The target was 50S ribosomal protein L6, with the sequence: MVIGVTEGFTKKLQLVGVGYRAAVKGNVINLSLGFSHPVDHQLPAGITAECPTQTEIVLKGADKQVIGQVAADLRAYRRPEPYKGKGVRYADEVVRTKEAKKK

The starting design, a helical minibinder of 82 residues, was: PSPVGAVSAAIDFLERNPGASVEEIRDVMDDVVVALADARETDLINLVNDRWERMRAAGPHIDQRLLRRFLRRLRRELRRRQ

The two are predicted to dock like this:
């Protein structure tokens, strides 16, 4: 028996690229990813987002699968390029892959 | 590649290519941002993006003298953090 868990899940993305930025207005994420116009991504019900900085997006919600799908959709706008790594990355993707981190 | 290395390469590129297009400059600046992201220097990424936006708004060309000055300051800050 599981009684209502109020803690949510969190997924963080990082925008890597000159001039890339994100902002949140209500339930819409506005992305500048080098296209001729910005991208507006509508969040599904139960998911909130915030941008601690212009290059970071934090998704929060109670349903881990929905958060994962939103994160994947955001990443799909600009998947990381093989040679430069420019694109929309999962934040833990970089940390886990390189083992490198700031002191 | 280290952030200091990427910044140094960008400075060298600008010095060798005074006629570089916005796209060519963007490519080398992307290398800087990637190195900063790999090093988790997120505040410096924001600084680079703010500088880029201001330079793009100033006209159709990038003022390479001002960009080199910015990159030297960025390199100094990166060295201080090490």
């Amino acid at each position: 028996m599981v009684i209502g868990v109020t803690e949510g899940f969190t997924k963080k993305l990082q925008l890597v690229g000159v001039g890339y930025r994100a902002a949140v207005k209500g339930n819409v994420i506005n992305l500048s990813l080098g296209f001729s116009h910005p991208v507006d991504h509508q969040l599904p019900a139960g998911i909130t987002a915030e941008c601690p900085t212009q290059t970071e997006i934090v998704l929060k919600g109670a349903d881990k699968q929905v958060i994962g799908q939103v994160a994947a959709d955001l990443r799909a706008y600009r998947r990381p390029e093989p040679y430069k790594g420019k694109g929309v990355r999962y934040a833990d993707e970089v940390v886990r892959t390189k083992e490198a981190k700031k002191k | 590649p280290s952030p200091v290395g990427a910044v140094s390469a960008a400075i060298d590129f600008l010095e060798r290519n005074p006629g570089a297009s916005v796209e060519e400059i963007r490519d080398v600046m992307d290398d800087v941002v990637v190195a900063l992201a790999d090093a988790r220097e997120t505040d410096l990424i924001n600084l680079v993006n703010d500088r880029w936006e201001r330079m793009r708004a100033a006209g159709p060309h990038i003022d390479q003298r001002l960009l080199r000055r910015f990159l030297r300051r960025l390199r100094r800050e990166l060295r201080r953090r090490q």

The site centred on the target's stretch from V16 to R21, where a loop carrying V18 and G19 ran between strand residues. Helix 2 of the binder lay against target V16, G17 and V18, and its aspartates paired with target K84, K86 and R89. Helix 3 reached target V18, G19 and R21, along with the loop holding T53 and T55. All structures and binding effects described here were computed predictions, and none was measured.

Each round made replacements in the incumbent, the best design up to that point.

## Round 1: N46Q + E53L

Binder N46, on helix 3, rested against target T53 and hydrogen-bonded to T55, while binder E53 formed a salt bridge with target R21. The pair was predicted to weaken binding greatly. No reliable bound structure emerged, so the cost of lengthening the amide could not be separated from any effect of removing the charge.

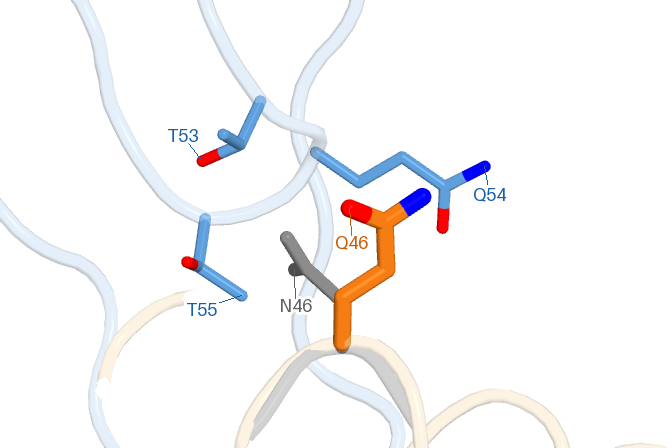
N46Q, overlaid on the incumbent's pose, with the old side chain gray, the new one orange, and target T53, Q54 and T55 blue. Each close-up shows one of several predicted models, with close polar atoms joined by dashes; a bond that most other predictions lack is treated as absent in the text.

## Round 2: N49Y + E53D

The amide of binder N49 hydrogen-bonded to the backbone of target G19, a helical turn from the bridge between binder E53 and target R21. This variant ranked far lower, and its placement was uncertain. A tyrosine may have been too large to sit so near the loop backbone, though the shorter acid could also have contributed.

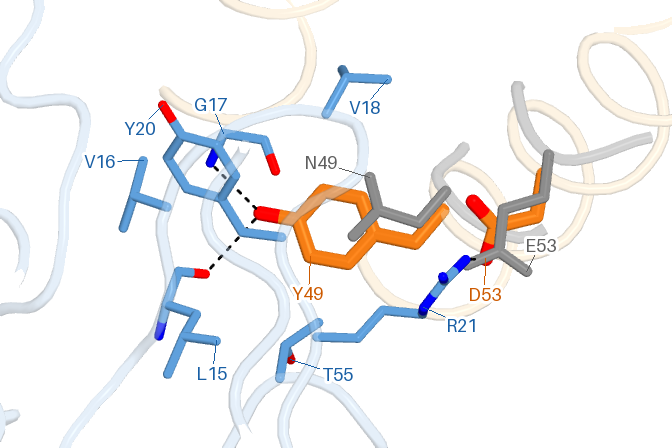
N49Y + E53D beside target V18, Y20 and R21.

## Round 3: I45T + N49A

Binder I45 only grazed target Q14 and T55, whereas binder N49 held the backbone of target G19. Predicted binding fell sharply, leaving no dependable contacts to inspect. An alanine side chain cannot hydrogen-bond, which offered one explanation, and threonine's modest helix preference offered another.

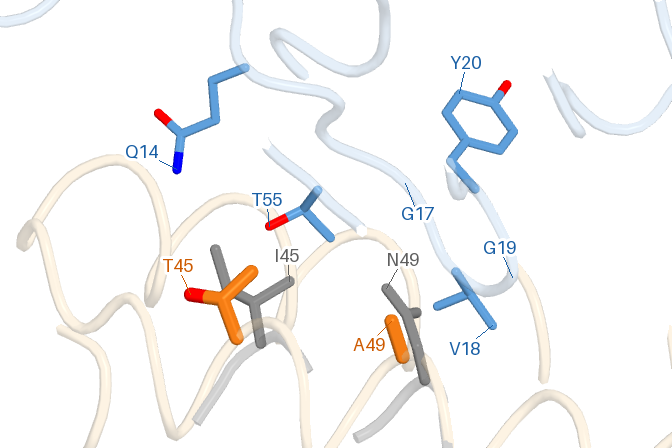
I45T + N49A, overlaid on the incumbent's pose, near target Q14, G19 and T55.

## Round 4: D38G + E53Q

Both binder acids made salt bridges, D38 with target R89 and E53 with target R21. The design ranked far below the incumbent and could not be placed with confidence. Besides the removal of charge, glycine's flexibility may have loosened helix 2.

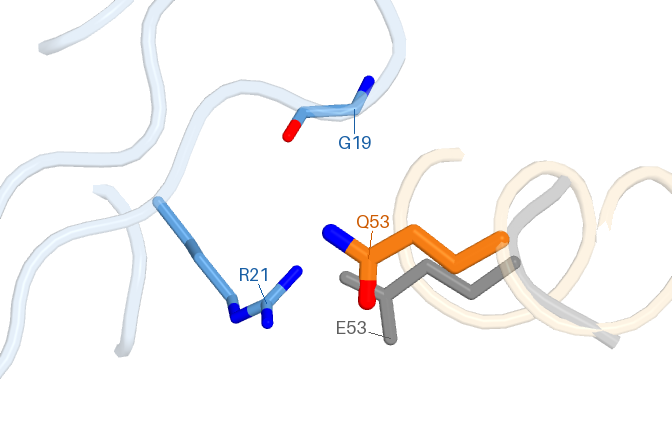
E53Q, overlaid on the incumbent's pose, with target G19 and R21.

## Round 5: D30E + E53R

Binder D30 hydrogen-bonded to the backbone of target V18, lay against V18 and K86, and formed a salt bridge with that lysine. Binder E53 paired with target R21. A large weakening of binding was predicted, with no trustworthy pose. Glutamate's extra carbon may have displaced the carboxylate from the backbone, and the new arginine would have faced a like charge.

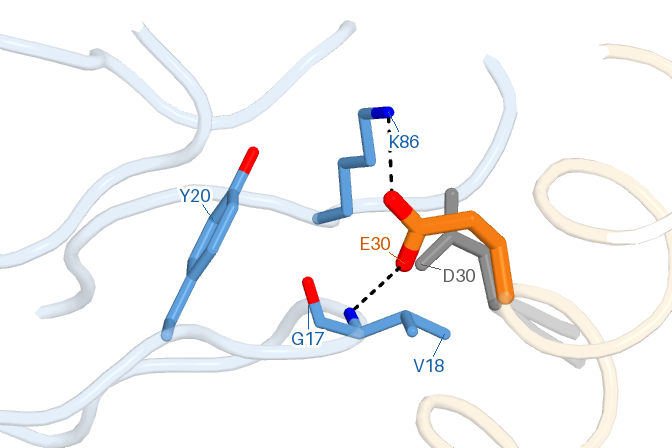
D30E among target G17, V18, Y20 and K86.

## Round 6: N46T + N49F

These binder asparagines supplied hydrogen bonds, N46 to target T55 and N49 to the backbone of target G19. Replacing them sent the design far down the ranking, and its binding mode was unresolved. Phenylalanine, like tyrosine and alanine before it, lacked the small amide that probably suited position 49, but each had come with a second replacement.

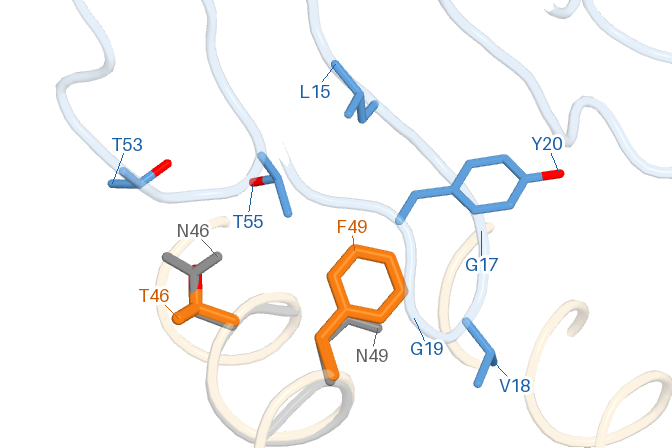
N46T + N49F, overlaid on the incumbent's pose, near target G19, T53 and T55.

## Round 7: A37E + D38I

On helix 2, binder A37 touched target V16 and binder D38 paired with target R89. The variant ranked lower, though by less than the earlier ones. Its contacts could not be read reliably. A carboxylate beside the target's nonpolar valine was a plausible liability.

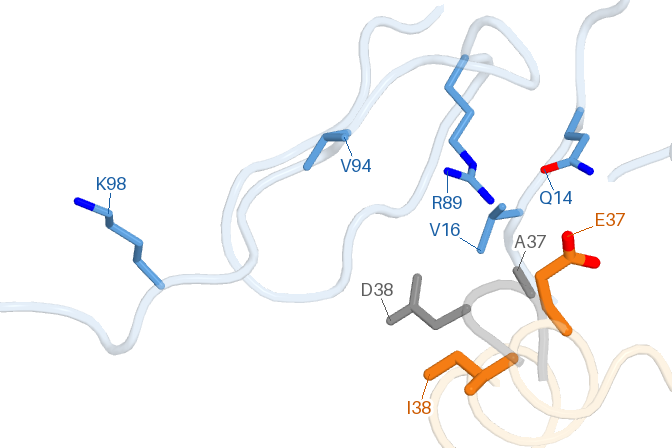
A37E + D38I with target Q14, V16 and R89.

## Round 8: A39E + E53K

Binder A39 had no lasting contact with the target, and binder E53 bridged to target R21. Together the replacements were predicted to weaken binding severely. Although no clear pose was obtained, repulsion between lysine and target R21 would fit both this result and the one with arginine in round 5.

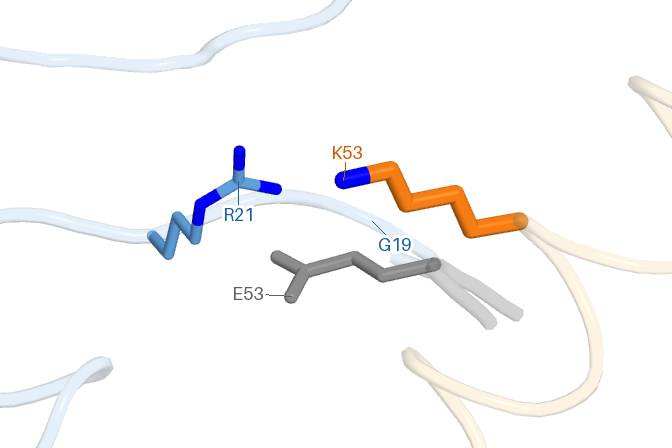
E53K beside target G19 and R21.

## Round 9: R26M + A37L

Binder R26 leaned on target V18, and the methyl group of binder A37 met target V16. This pair was predicted to strengthen binding greatly, and the variant became the incumbent.

Binder L37 lay against both Q14 and V16 of the target, while M26 only brushed target V18 and K86. Nearby contacts shifted too. Binder M29 settled onto target V18, D30 stopped packing against that valine, V33 left target V16, and D38 lost its bridge to target R89. The larger leucine probably covered the strand surface better than alanine had, but neither replacement was tested alone. The bridge to R89 was evidently dispensable in this arrangement.

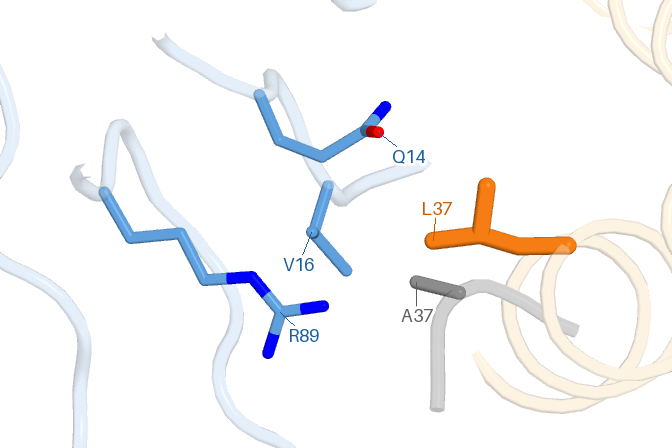
A37L with target Q14, V16 and R89.

## Round 10: M29W + N46Y

In the new incumbent, binder M29 contacted target V18 and binder N46 rested on target Q54. The doubly aromatic variant ranked far lower. It had no well-defined pose, and either bulky ring might have disturbed the fit against the target's loops.

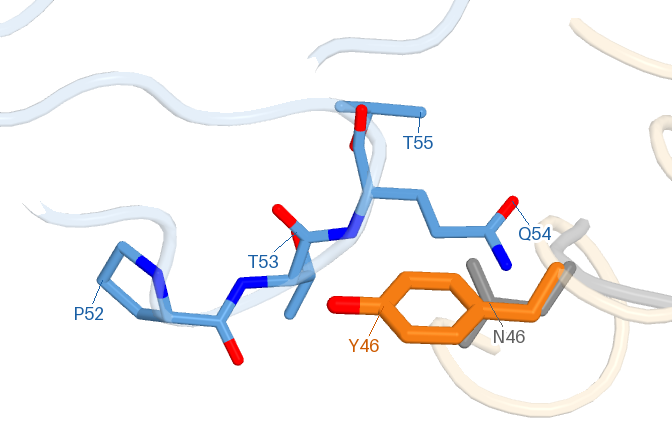
N46Y, overlaid on the incumbent's pose, beside target P52, T53, Q54 and T55.

## Round 11: I11L + N46E

Binder I11, on helix 1, made no persistent target contact, while binder N46 touched target Q54. Modelled binding was much weaker, and the complex was poorly determined. Glutamate, like glutamine in round 1, may have been too long for position 46, although leucine could have altered the binder's own packing.

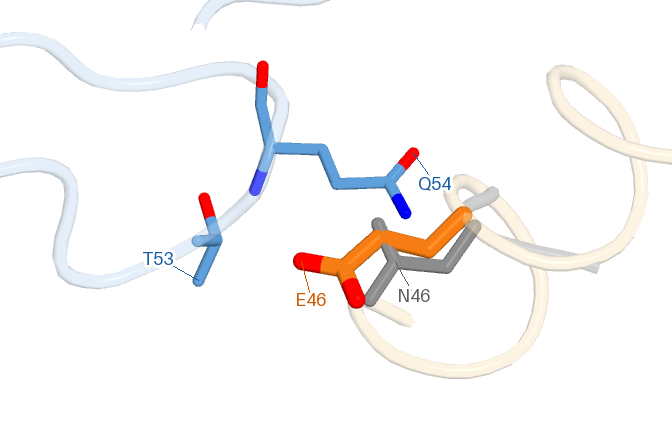
N46E, overlaid on the incumbent's pose, with target T53 and Q54.

## Round 12: L37N + W52V

Binder L37 covered target Q14 and V16, and binder W52 lay against target V18. The changes were predicted to weaken binding. N37 hydrogen-bonded to target Q14 but no longer packed against V16, V52 still reached target V18, and binder N49 lost a hydrogen bond that the incumbent made to the backbone of target Y20. The new polar contact apparently did not repay that loss and the reduced nonpolar surface.

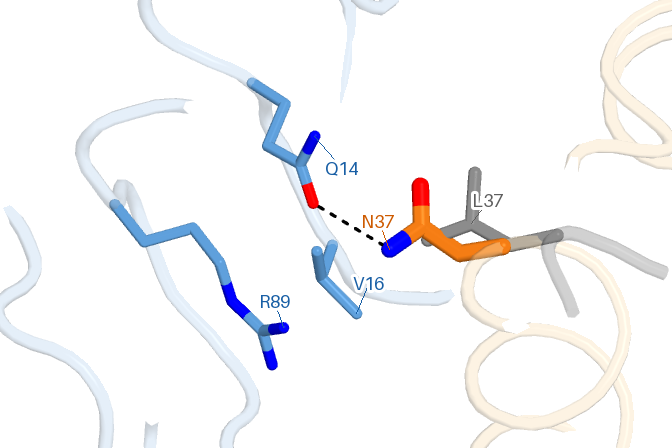
L37N near target Q14, V16 and R89.

## Round 13: D27Q + D38W

Binder D27 engaged target K84 through a backbone hydrogen bond and a salt bridge, whereas binder D38 no longer had a steady partner on the target. The result ranked far lower, without a credible bound arrangement. Neutral glutamine could not have kept the salt bridge, and the large tryptophan may have added a cost of its own.

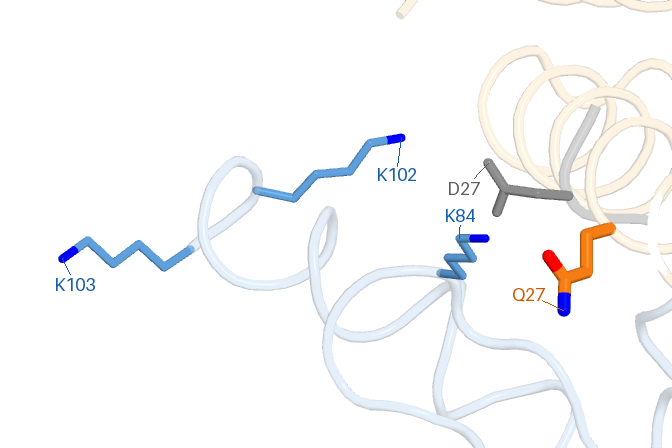
D27Q with target K84, K102 and K103.

## Round 14: G5A + D30N

Binder G5 had no regular contact with the target. Binder D30 linked the backbone of target V18 with the charged side chain of target K86. Despite their small size, the replacements were predicted to weaken binding greatly, and the pose became uncertain. Asparagine kept roughly the shape of aspartate without its charge, while glutamate in round 5 had kept the charge at a greater length. Position 30 may have needed both properties, though neither replacement was isolated.

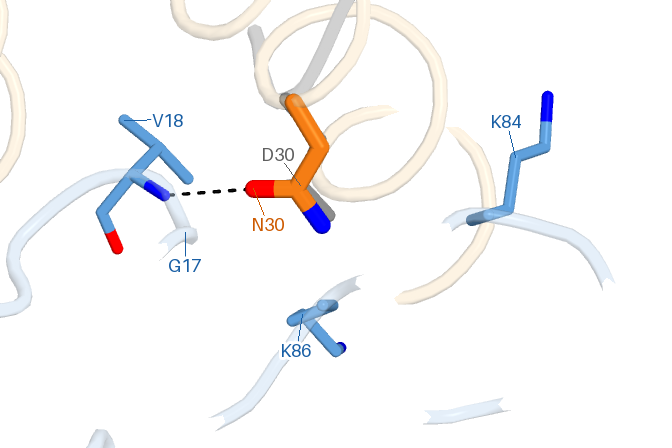
D30N among target G17, V18, K84 and K86.

## Round 15: M29I + V48F

Both binder residues faced target V18, M29 packing against it and V48 making only glancing contact. This design fell far below the incumbent in rank and gave no reliable interface. Branched isoleucine and rigid phenylalanine may have fitted poorly around the valine, despite being hydrophobic.

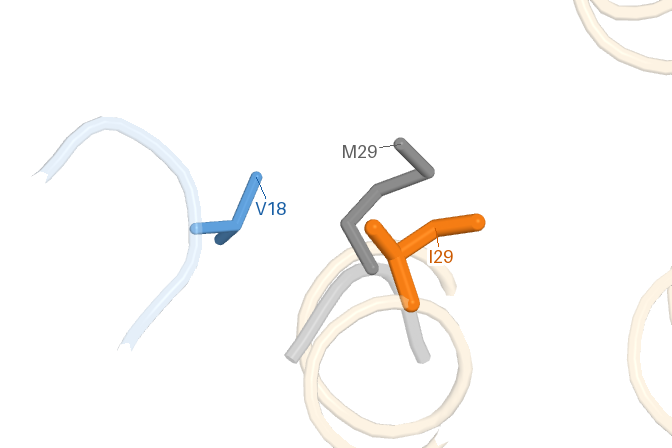
M29I beside target V18.

## Round 16: D27E + N46Y

Binder D27 held target K84 by a backbone hydrogen bond and a salt bridge, and binder N46 met target Q54. Predicted binding weakened greatly. Here the contacts could be read: E27 kept the backbone bond but lost the salt bridge, and Y46 lay against target T53 and Q54. As in round 13, the missing ion pair was a possible cause. The tyrosine might also have been costly despite its wider contact, since every variant that replaced N46 had ranked far lower.

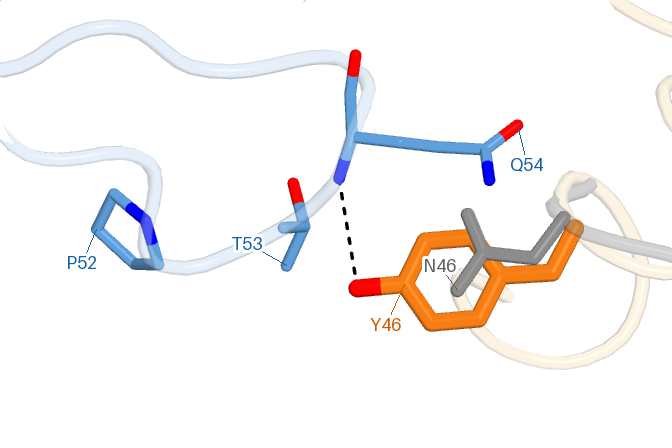
N46Y with target P52, T53 and Q54.

## Round 17: M29F + E53L

Binder M29 sat on target V18, while binder E53 both lay along target R21 and formed a salt bridge with it. The variant ranked higher and took over as incumbent. F29 kept the contact with target V18, and L53 rested against target G19 and R21.

An arginine offers a hydrocarbon stem as well as a charge, so packing on it and on the nearby glycine may have compensated for an exposed ion pair. E53L had also appeared in round 1, which suggested that the loss there came from N46Q or from the different background.

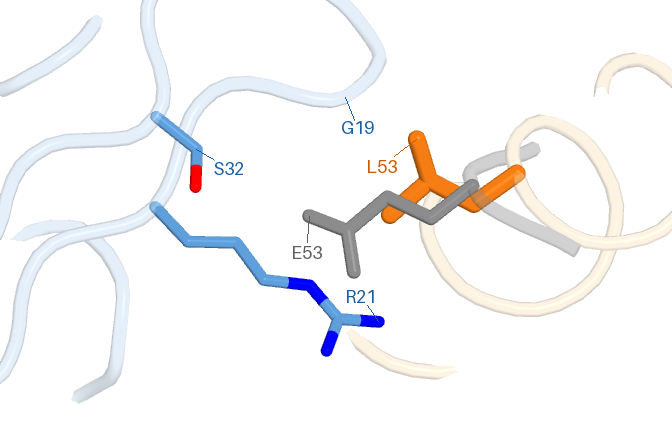
E53L near target G19, R21 and S32.

## Round 18: F29M + R51M

Binder F29 touched target V18, and binder R51 had no stable target contact. The pair was predicted to strengthen binding and was carried forward. The restored M29 packed against target V18, and M51 likewise found no steady partner, so the contacts did not explain the gain. The result did show that phenylalanine at position 29 was not needed to outrank the round 9 design.

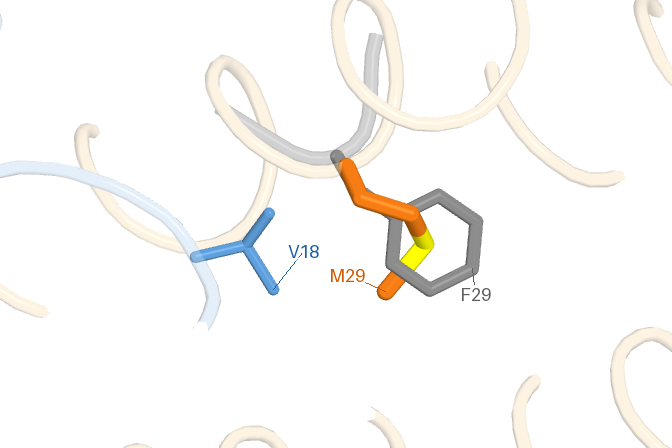
F29M beside target V18.

## The final design and the target's preferences

The best design came from round 18. It carried R26M + A37L + R51M + E53L, ranked far higher than the start, and had a confidently predicted interface.

Its sequence was: PSPVGAVSAAIDFLERNPGASVEEIMDVMDDVVVALLDARETDLINLVNDMWLRMRAAGPHIDQRLLRRFLRRLRRELRRRQ

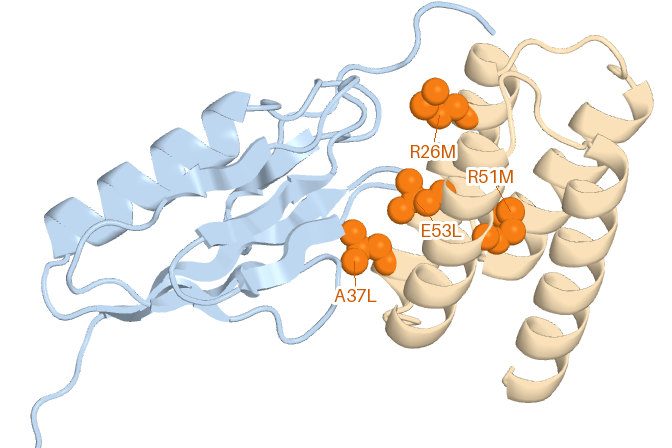
The whole final complex, with the target pale blue, the binder pale orange, and the side chains that differ from the start as orange spheres.

The predictions favored a nonpolar centre, with binder M29, V33 and W52 around target V18, flanked by L37 on target Q14 and V16 and by L53 on target G19 and R21. Methionine and phenylalanine were both accommodated at position 29.

Around that centre they favored short polar side chains. Binder D30 joined the backbone of target V18 to K86, and binder D27 and D31 paired with target K84. On helix 3, N49 hydrogen-bonded to the backbone of target G19 and Y20, N46 rested on target Q54, and D50 hydrogen-bonded to the same glutamine. The starting salt bridges to target R21 and R89 were not required.

Because replacements came in pairs, the warnings remained inferences. The predictions argued against lengthening or neutralizing binder D27 and D30, replacing N46 or N49, putting a polar residue at 37, placing a positive charge at 53, and crowding target V18 with tryptophan at 29 or phenylalanine at 48.